Biochemist: The target is a pyridoxamine 5'-phosphate oxidase N-terminal domain-containing protein from Thiotrichaceae, possibly just one domain of it.

Target sequence: MSKNPEETLGQLLKRAKTLQLATLDALGESSISYAPFVQDDAGNFYIFVSQLSSHTQEILQHPQLSVLLIEDEQEARQIFARTRVTYRCVAEVVVREAAEYAPLLDAMEMRFGNVVGLLRGLGDFVMFRLVPQSGRFVMGFGQAFVLAGEGLRELQHIGPGQA

Starting binder: MKLTLAEALDELAELIRAGDLAAAEARAAELSALPSSNFEDTEPQRRDVEDADGKPFSILVIPPDPDDEPDGPLFIVRSLDAKKAFNHPDI

Predicted complex (target, then binder):
């Protein structure tokens, strides 16, 4: 029985605590990392990352990046067709003086606990807003979608000749 | 006898103040390998310290998620000025 694609995407985004990051390094080569995140109602992702970590400098130097959220291997019905979503994003720095900075950290602390309170006091962390530009959602074989519309909430099924 | 996080942090801080960063790294790894049952407390903590040259370091204690409690807390030694981090996750 097929699952509702919108519901499946919503559950994936709701269950995920981290996202995978594809960034460019100083040589223009691919770099992979991950970060814990929260999401706002517009669908932006927020990460809070240390300047001691290479992905932070990579994002500052090249703010065009990709994000992957993917179901755990143990939850996959078929390992070749894990439910997943990818986004192409542009990163923006949320400065400490921005009105949303403290509420975003409060949301992260609610989600991830007291460790966020520790990290927010360190001074070398950068808050990034990752603004989705485009996306693709895949669930099972033959169920692939382009994300469209306001907040990339509309799923447009990809026919066999368009994947 | 269990350790307090304060005792563990004091030990790491003294190694850093003495400039013995190799010993601090080794000890942070040893402490991070201990299970939670070796510690009297597991709250997130931070200790700031300067090394022998006046460079600032921070020592962080990050507890495991409650679901992973048999694993012990992670001890991170880091300095932005020295561009050093021991046990630092890539976050």
């Amino acid at each position: 029985m097929s699952k509702n694609p919108e519901e499946t995407l919503g559950q994936l985004l709701k269950r995920a605590k981290t996202l995978q990051l594809a960034t460019l390094d100083a040589l223009g080569e691919s770099s992979i990392s991950y970060a814990p995140f929260v999401q706002d109602d517009a669908g932006n992702f927020y990460i809070f990352v240390s300047q001691l970590s290479s992905h932070t400098q990579e994002i500052l130097q090249h703010p065009q990046l990709s994000v992957l959220l993917i179901e755990d291997e143990q939850e996959a019905r078929q390992i070749f067709a894990r439910t997943r979503v990818t986004y192409r994003c542009v990163a923006e720095v949320v400065v400490r003086e921005a009105a949303e900075y403290a509420p975003l950290l409060d949301a992260m602390e609610m989600r991830f606990g007291n460790v966020v309170g520790l990290l927010r006091g360190l001074g070398d962390f950068v808050m990034f807003r990752l603004v989705p530009q485009s996306g693709r959602f895949v669930m099972g074989f033959g169920q692939a979608f382009v994300l469209a519309g306001e907040g990339l909430r509309e799923l447009q099924h990809i026919g066999p000749g368009q994947a | 006898m269990k350790l307090t996080l304060a005792e563990a942090l004091d030990e790491l801080a003294e190694l850093i103040r003495a400039g013995d960063l190799a010993a601090a790294e080794a000890r942070a790894a040893e402490l991070s390998a201990l299970p939670s049952s070796n510690f009297e407390d597991t709250e997130p903590q931070r200790r700031d310290v300067e090394d022998a040259d006046g460079k600032p370091f921070s020592i962080l204690v990050i507890p495991p998620d409650p679901d992973d409690e048999p694993d012990g807390p992670l001890f991170i030694v880091r300095s932005l000025d020295a561009k050093k981090a021991f046990n630092h996750p890539d976050i």

Structural biologist: Every structure and outcome here is a computed prediction, untested by experiment.

Biochemist: How is binding affected by changing the binder's glutamine 45 to asparagine, arginine 78 to asparagine and aspartate 90 to serine?

Structural biologist: The starting design, our reference, has no reliable pose, so I can't say what those residues touch. The predicted effect is negative. The mutant has no reliable pose either, leaving no contacts to explain it.

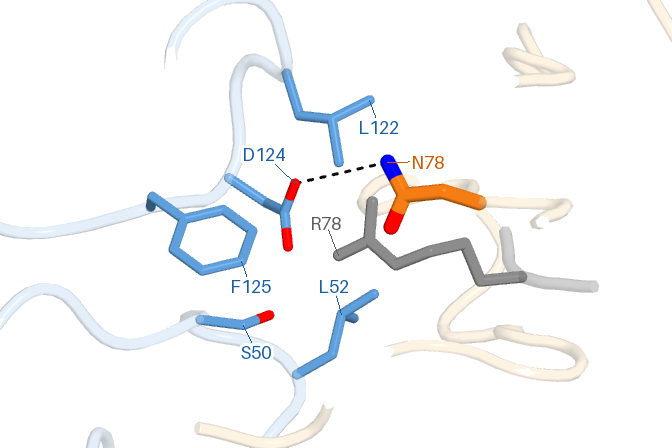
Arginine 78 to asparagine near target Ser50, Leu52, Leu122, Asp124 and Phe125, with the old side chain gray, the new one orange and target residues blue. The close-ups each come from a single predicted structure, whose polar contacts are dashed; a bond that most other predictions lack is treated as absent in the text.

Biochemist: Predict the consequence of glutamine 45 to phenylalanine, again with arginine 78 to asparagine and aspartate 90 to serine.

Structural biologist: Probably weaker engagement. An aromatic ring at strand position 45 still leaves the binder's placement uncertain.

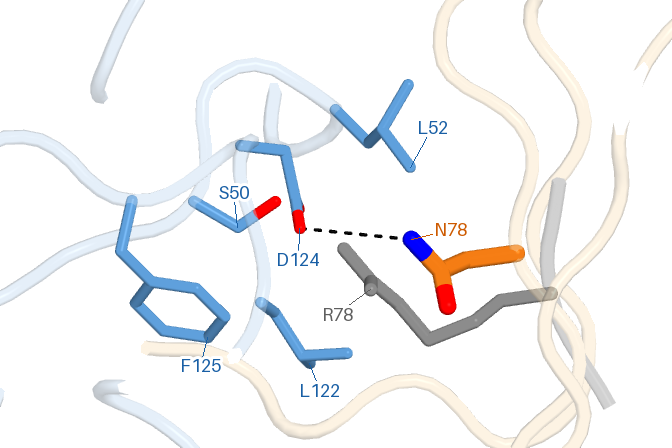
Arginine 78 to asparagine, with target Ser50, Leu52, Leu122, Asp124 and Phe125.

Biochemist: How does glutamine 45 to glutamate with arginine 78 to isoleucine look?

Structural biologist: Poor; predicted binding deteriorates. Both strand substitutions make the binder more negative, but without a dependable pose I can't blame charge.

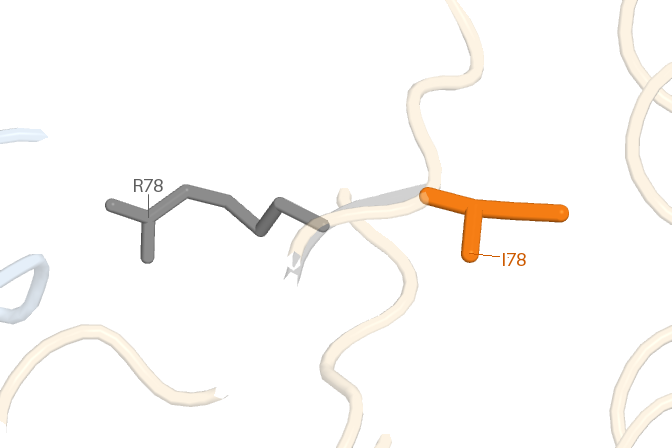
Arginine 78 to isoleucine, with the old binder laid onto the new pose and no target residue close enough to draw.

Biochemist: Do arginine 46 to lysine and arginine 78 to tyrosine, both in strands, tend to improve or spoil binding?

Structural biologist: They tend to spoil it in the prediction, and the pose stays unresolved. Every mutant replacing Arg78 has fared worse, though always with other substitutions present.

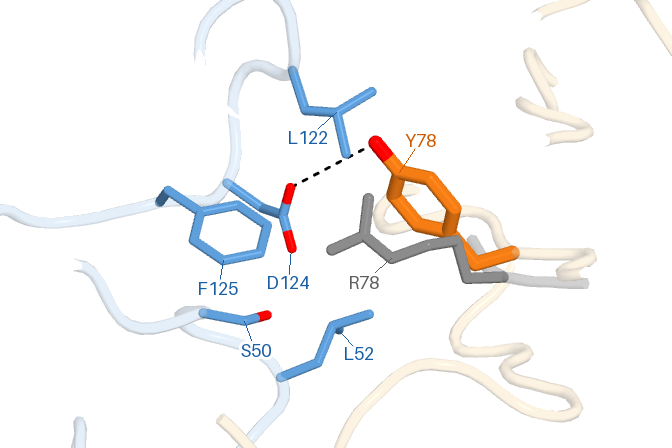
Arginine 78 to tyrosine, with target Ser50, Leu52, Leu122, Asp124 and Phe125.

Biochemist: Classify the effect of lysine 84 to isoleucine, in a strand, with histidine 88 to serine, in a loop.

Structural biologist: Predicted binding is decreased. No trustworthy interface emerges to suggest why.

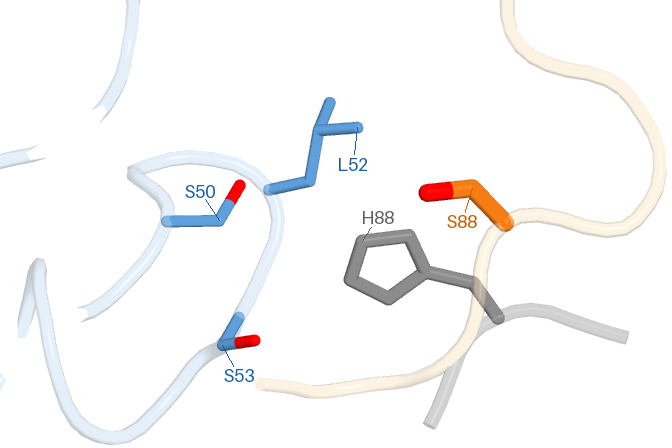
Histidine 88 to serine, with target Ser50, Leu52 and Ser53.

Biochemist: What happens to binding with proline 44 to alanine and arginine 78 to leucine?

Structural biologist: It is expected to suffer. Removing proline can loosen a loop, but with no settled pose that is speculation.

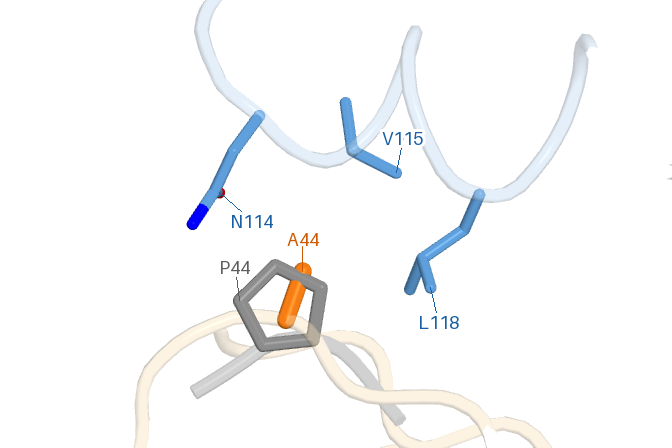
Proline 44 to alanine, with target Asn114, Val115 and Leu118.

Biochemist: What would you predict for proline 44 to glutamate with arginine 46 to lysine?

Structural biologist: Probably weaker engagement. This too compares two uncertain poses, so it is thin evidence about either position. The starting design remains the reference.

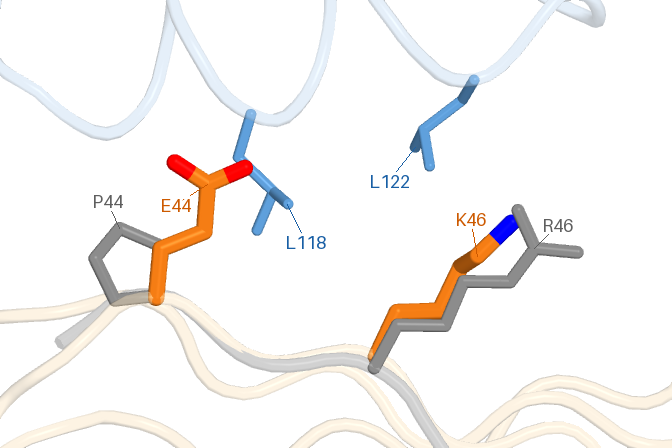
Proline 44 to glutamate and arginine 46 to lysine, with target Leu118 and Leu122 and the old binder laid onto the new pose.

Biochemist: How do lysine 83 to glycine and histidine 88 to tryptophan look? Neither old residue has contacts we can trust.

Structural biologist: Promising: predicted binding improves, and a credible pose appears. The binder's Trp88 lies against target Ser50, Leu52 and Phe125 and hydrogen-bonds to Ser53. Its indole offers a broad nonpolar face plus an NH donor, which plausibly suits this partly greasy, partly polar patch. Gly83 makes no lasting contact, but could matter through the backbone. Both substitutions enter the reference.

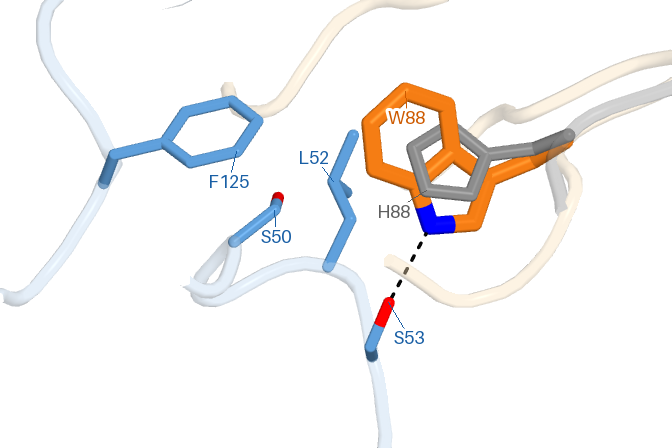
Histidine 88 to tryptophan, with target Ser50, Leu52, Ser53 and Phe125.

Biochemist: Binder Leu60, in a strand, rests on target Leu118 and Leu122, while Ala85 grazes target Leu52. Do leucine 60 to tyrosine and alanine 85 to lysine help or harm?

Structural biologist: They harm predicted binding severely, and the pose becomes unreliable again. Tyrosine may be too bulky against the two leucines, or lysine may bring charge too near Leu52. This mutant can't separate those explanations.

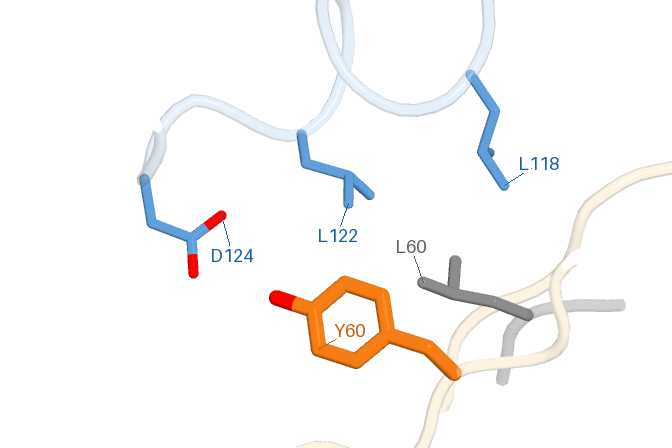
Leucine 60 to tyrosine, with target Leu118, Leu122 and Asp124.

Biochemist: The binder's last residue, Ile91, hydrogen-bonds through its backbone to the target's Ser50 backbone and to Ser53, and nestles against Leu119 and Phe125. Classify isoleucine 91 to methionine.

Structural biologist: Increased, by prediction, and Met91 is carried forward. It has the same partners, so the contacts don't explain the gain. Perhaps its flexible, unbranched side chain fits the nonpolar surface more comfortably.

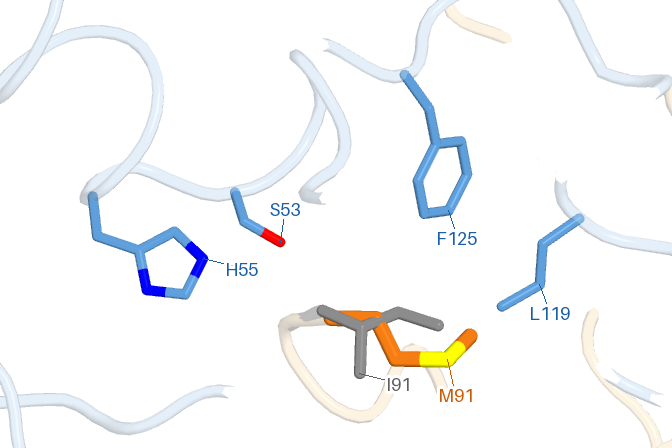
Isoleucine 91 to methionine, with target Ser53, His55, Leu119 and Phe125.

Biochemist: How is binding affected by proline 35 to aspartate, tryptophan 88 to phenylalanine and methionine 91 to isoleucine? Pro35 has no steady partner, while the other two share the target patch around Ser50, Ser53 and Phe125.

Structural biologist: Very negatively, in the model. Phe88 retains only Ser50, losing Leu52, Phe125 and the hydrogen bond to Ser53. Ile91 keeps methionine's contacts, and Asp35 makes none. New hydrogen bonds from binder Arg78 to Ser50 and binder Asp90 to Ser53 don't compensate. I suspect the smaller ring, which has no donor, although isoleucine was already the less favored residue at 91.

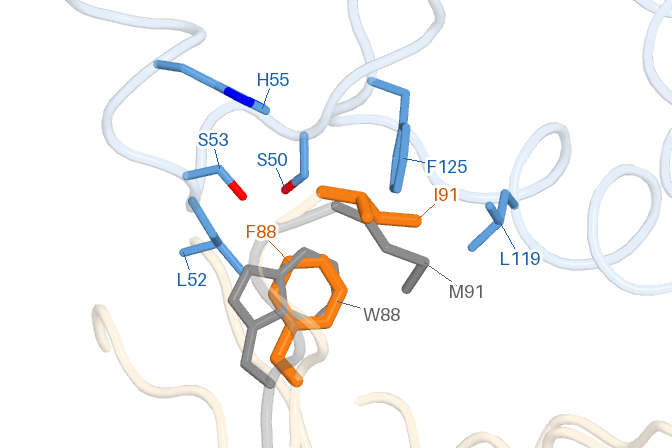
Methionine 91 to isoleucine and tryptophan 88 to phenylalanine, with target Ser50, Leu52, Ser53, His55, Leu119 and Phe125.

Biochemist: Predict the consequence of leucine 5 to tyrosine, proline 56 to glutamate and aspartate 90 to glutamate. Only Asp90, in a loop, reaches the target, brushing Ser53 and His55.

Structural biologist: Probably stronger engagement, and all three join the reference. The longer Glu90 lightly touches target Leu52 and Ser54 as well, and binder Arg46 now leans on target Leu118. Tyr5, in a helix, and Glu56, in a strand, make no steady contact. A small adjustment in seating could be responsible, but no single substitution can take the credit.

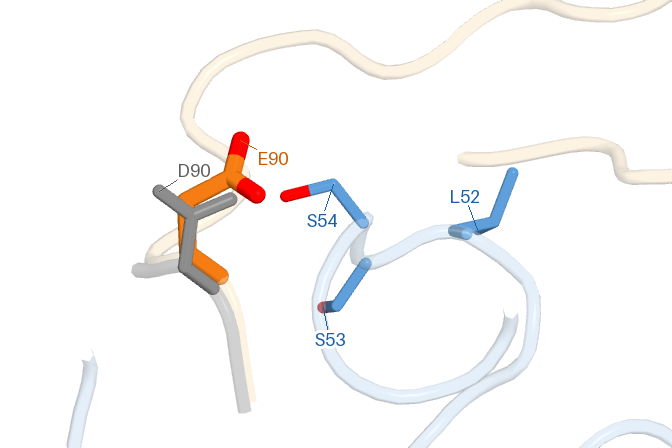
Aspartate 90 to glutamate, with target Leu52, Ser53 and Ser54.

Biochemist: How does methionine 91 to glutamine look? Met91 has those backbone bonds to target Ser50 and Ser53, and packs against Leu119 and Phe125.

Structural biologist: Very poor; predicted binding falls sharply. Gln91 loses all of that and merely skims target Ser33, Tyr34 and His55, although binder Arg78 gains a hydrogen bond to Ser50. Glutamine is about methionine's size, so polarity is the likely problem. The nonpolar side chain seems to hold the terminus where its backbone can form those bonds.

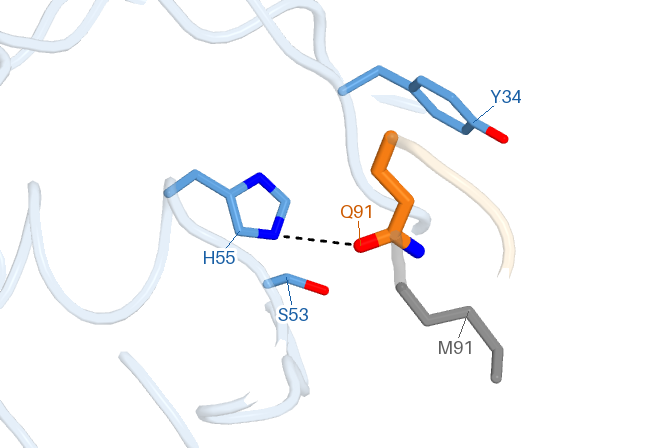
Methionine 91 to glutamine, with target Tyr34, Ser53 and His55 and the old binder laid onto the new pose.

Biochemist: Do aspartate 67 to lysine and leucine 80 to proline tend to improve or spoil binding? Both lie in binder loops, Asp67 without a steady partner and Leu80 against target Leu52.

Structural biologist: They tend to improve it in the prediction, and both are kept. Pro80 holds on to Leu52 and adds contact with target Asp124, and its ring may stiffen the loop. Lys67 sits near target Lys17, a pairing of like charges that should be unfavorable. That makes proline the more plausible contributor, though neither is assessed alone.

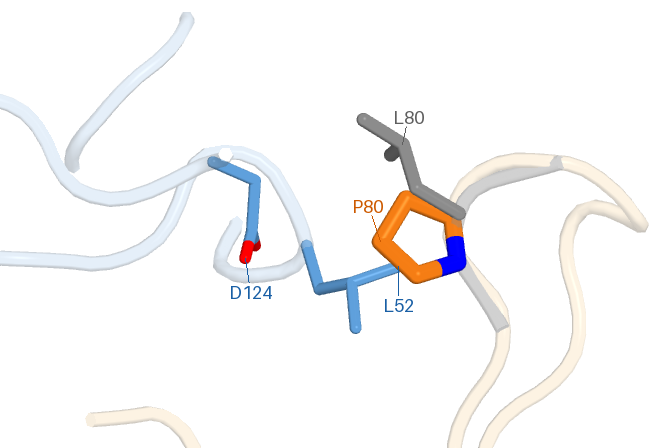
Leucine 80 to proline, with target Leu52 and Asp124.

Biochemist: Classify serine 58 to threonine with leucine 60 to isoleucine. On that binder strand, Ser58 just reaches target Leu122, and Leu60 covers Leu118 and Leu122.

Structural biologist: Predicted binding is decreased. Both new residues keep those partners, but binder Arg46 loses its contact with Leu122. Two side chains branching close to the backbone may disturb the neighboring packing.

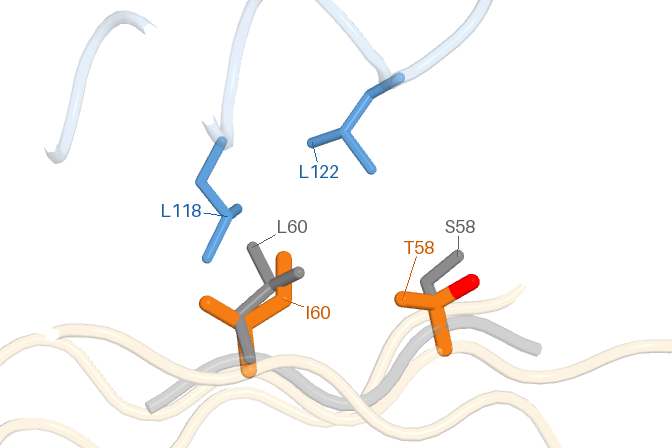
Leucine 60 to isoleucine and serine 58 to threonine, with target Leu118 and Leu122.

Biochemist: And how is binding affected by leucine 60 to isoleucine alone, at that same pair of target leucines?

Structural biologist: Negatively, the model says. Ile60 touches Leu118 but misses Leu122. The previous mutant kept both and still lost ground, so that missing contact may not be the whole story. The two residues are isomers, which suggests that shape matters here as well as hydrophobicity.

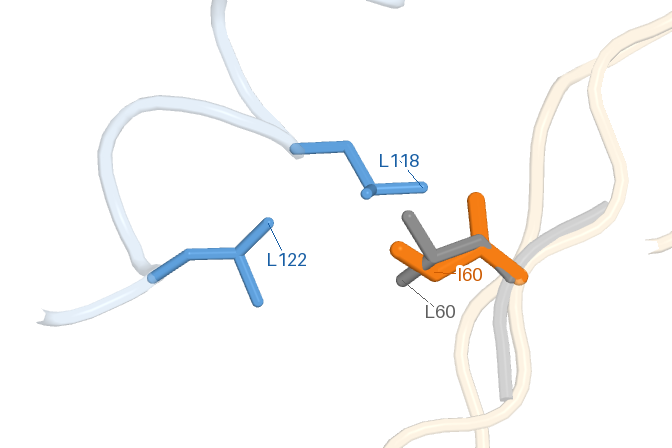
Leucine 60 to isoleucine, with target Leu118 and Leu122.

Biochemist: What do you expect from leucine 60 to lysine with proline 80 to lysine? Leu60 meets target Leu118 and Leu122, and Pro80 meets Leu52 and Asp124.

Structural biologist: Probably much weaker engagement, with no dependable pose left. Putting charges against the target's leucines at two sites is likely costly, though I can't divide the blame.

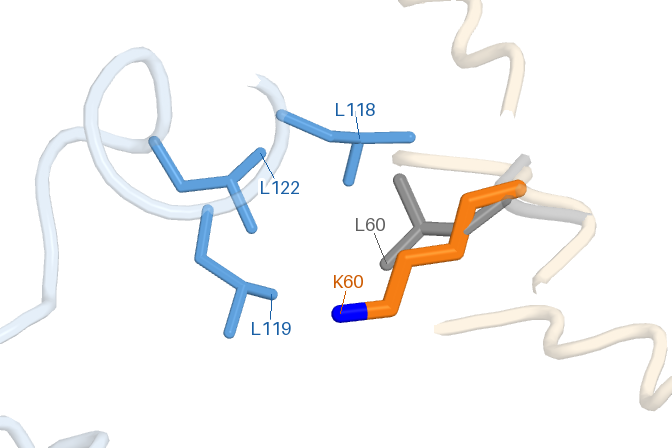
Leucine 60 to lysine, with target Leu118, Leu119 and Leu122 and the mutant laid onto the earlier design's pose.

Biochemist: Which design comes out best overall?

Structural biologist: The reference carrying Tyr5, Glu56, Lys67, Pro80, Gly83, Trp88, Glu90 and Met91. Its predicted binding is far better than the starting design's, and its interface is modelled with confidence.

Final binder: MKLTYAEALDELAELIRAGDLAAAEARAAELSALPSSNFEDTEPQRRDVEDADGKEFSILVIPPDPKDEPDGPLFIVRSPDAGKAFNWPEM

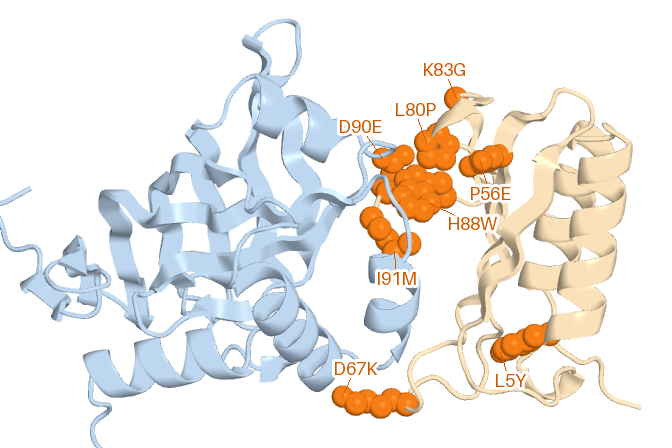
The final complex, with the target pale blue, the binder pale orange and side chains that differ from the start as orange spheres.

Biochemist: So what does this target want from a binder?

Structural biologist: The predictions favor nonpolar packing in two areas, edged by hydrogen bonds. Around target Ser50, Leu52, Ser53, Leu119 and Phe125, they favor a large aromatic with a donor at binder position 88, as tryptophan provides, and a flexible hydrophobe at 91, preferably methionine. The backbones of Glu90 and Met91 supply further hydrogen bonds. Alongside, binder Pro80 and Arg78 both rest on Leu52, and Arg78 forms a salt bridge with target Asp124.

At target Leu118 and Leu122, they favor leucine at binder position 60, flanked by Arg46, which also hydrogen-bonds to the target's Gly121 backbone. Binder Ile62 packs against target Val115, and binder Glu43 and Pro44 meet target Asn114, though their individual contributions are unknown.

The clearest things to avoid are a polar side chain like glutamine at 91 and isoleucine at 60. With less certainty, because other substitutions came along, the predictions also disfavor a smaller ring at 88, tyrosine at 60, and lysine at 60, 80 or 85, beside the target's leucines.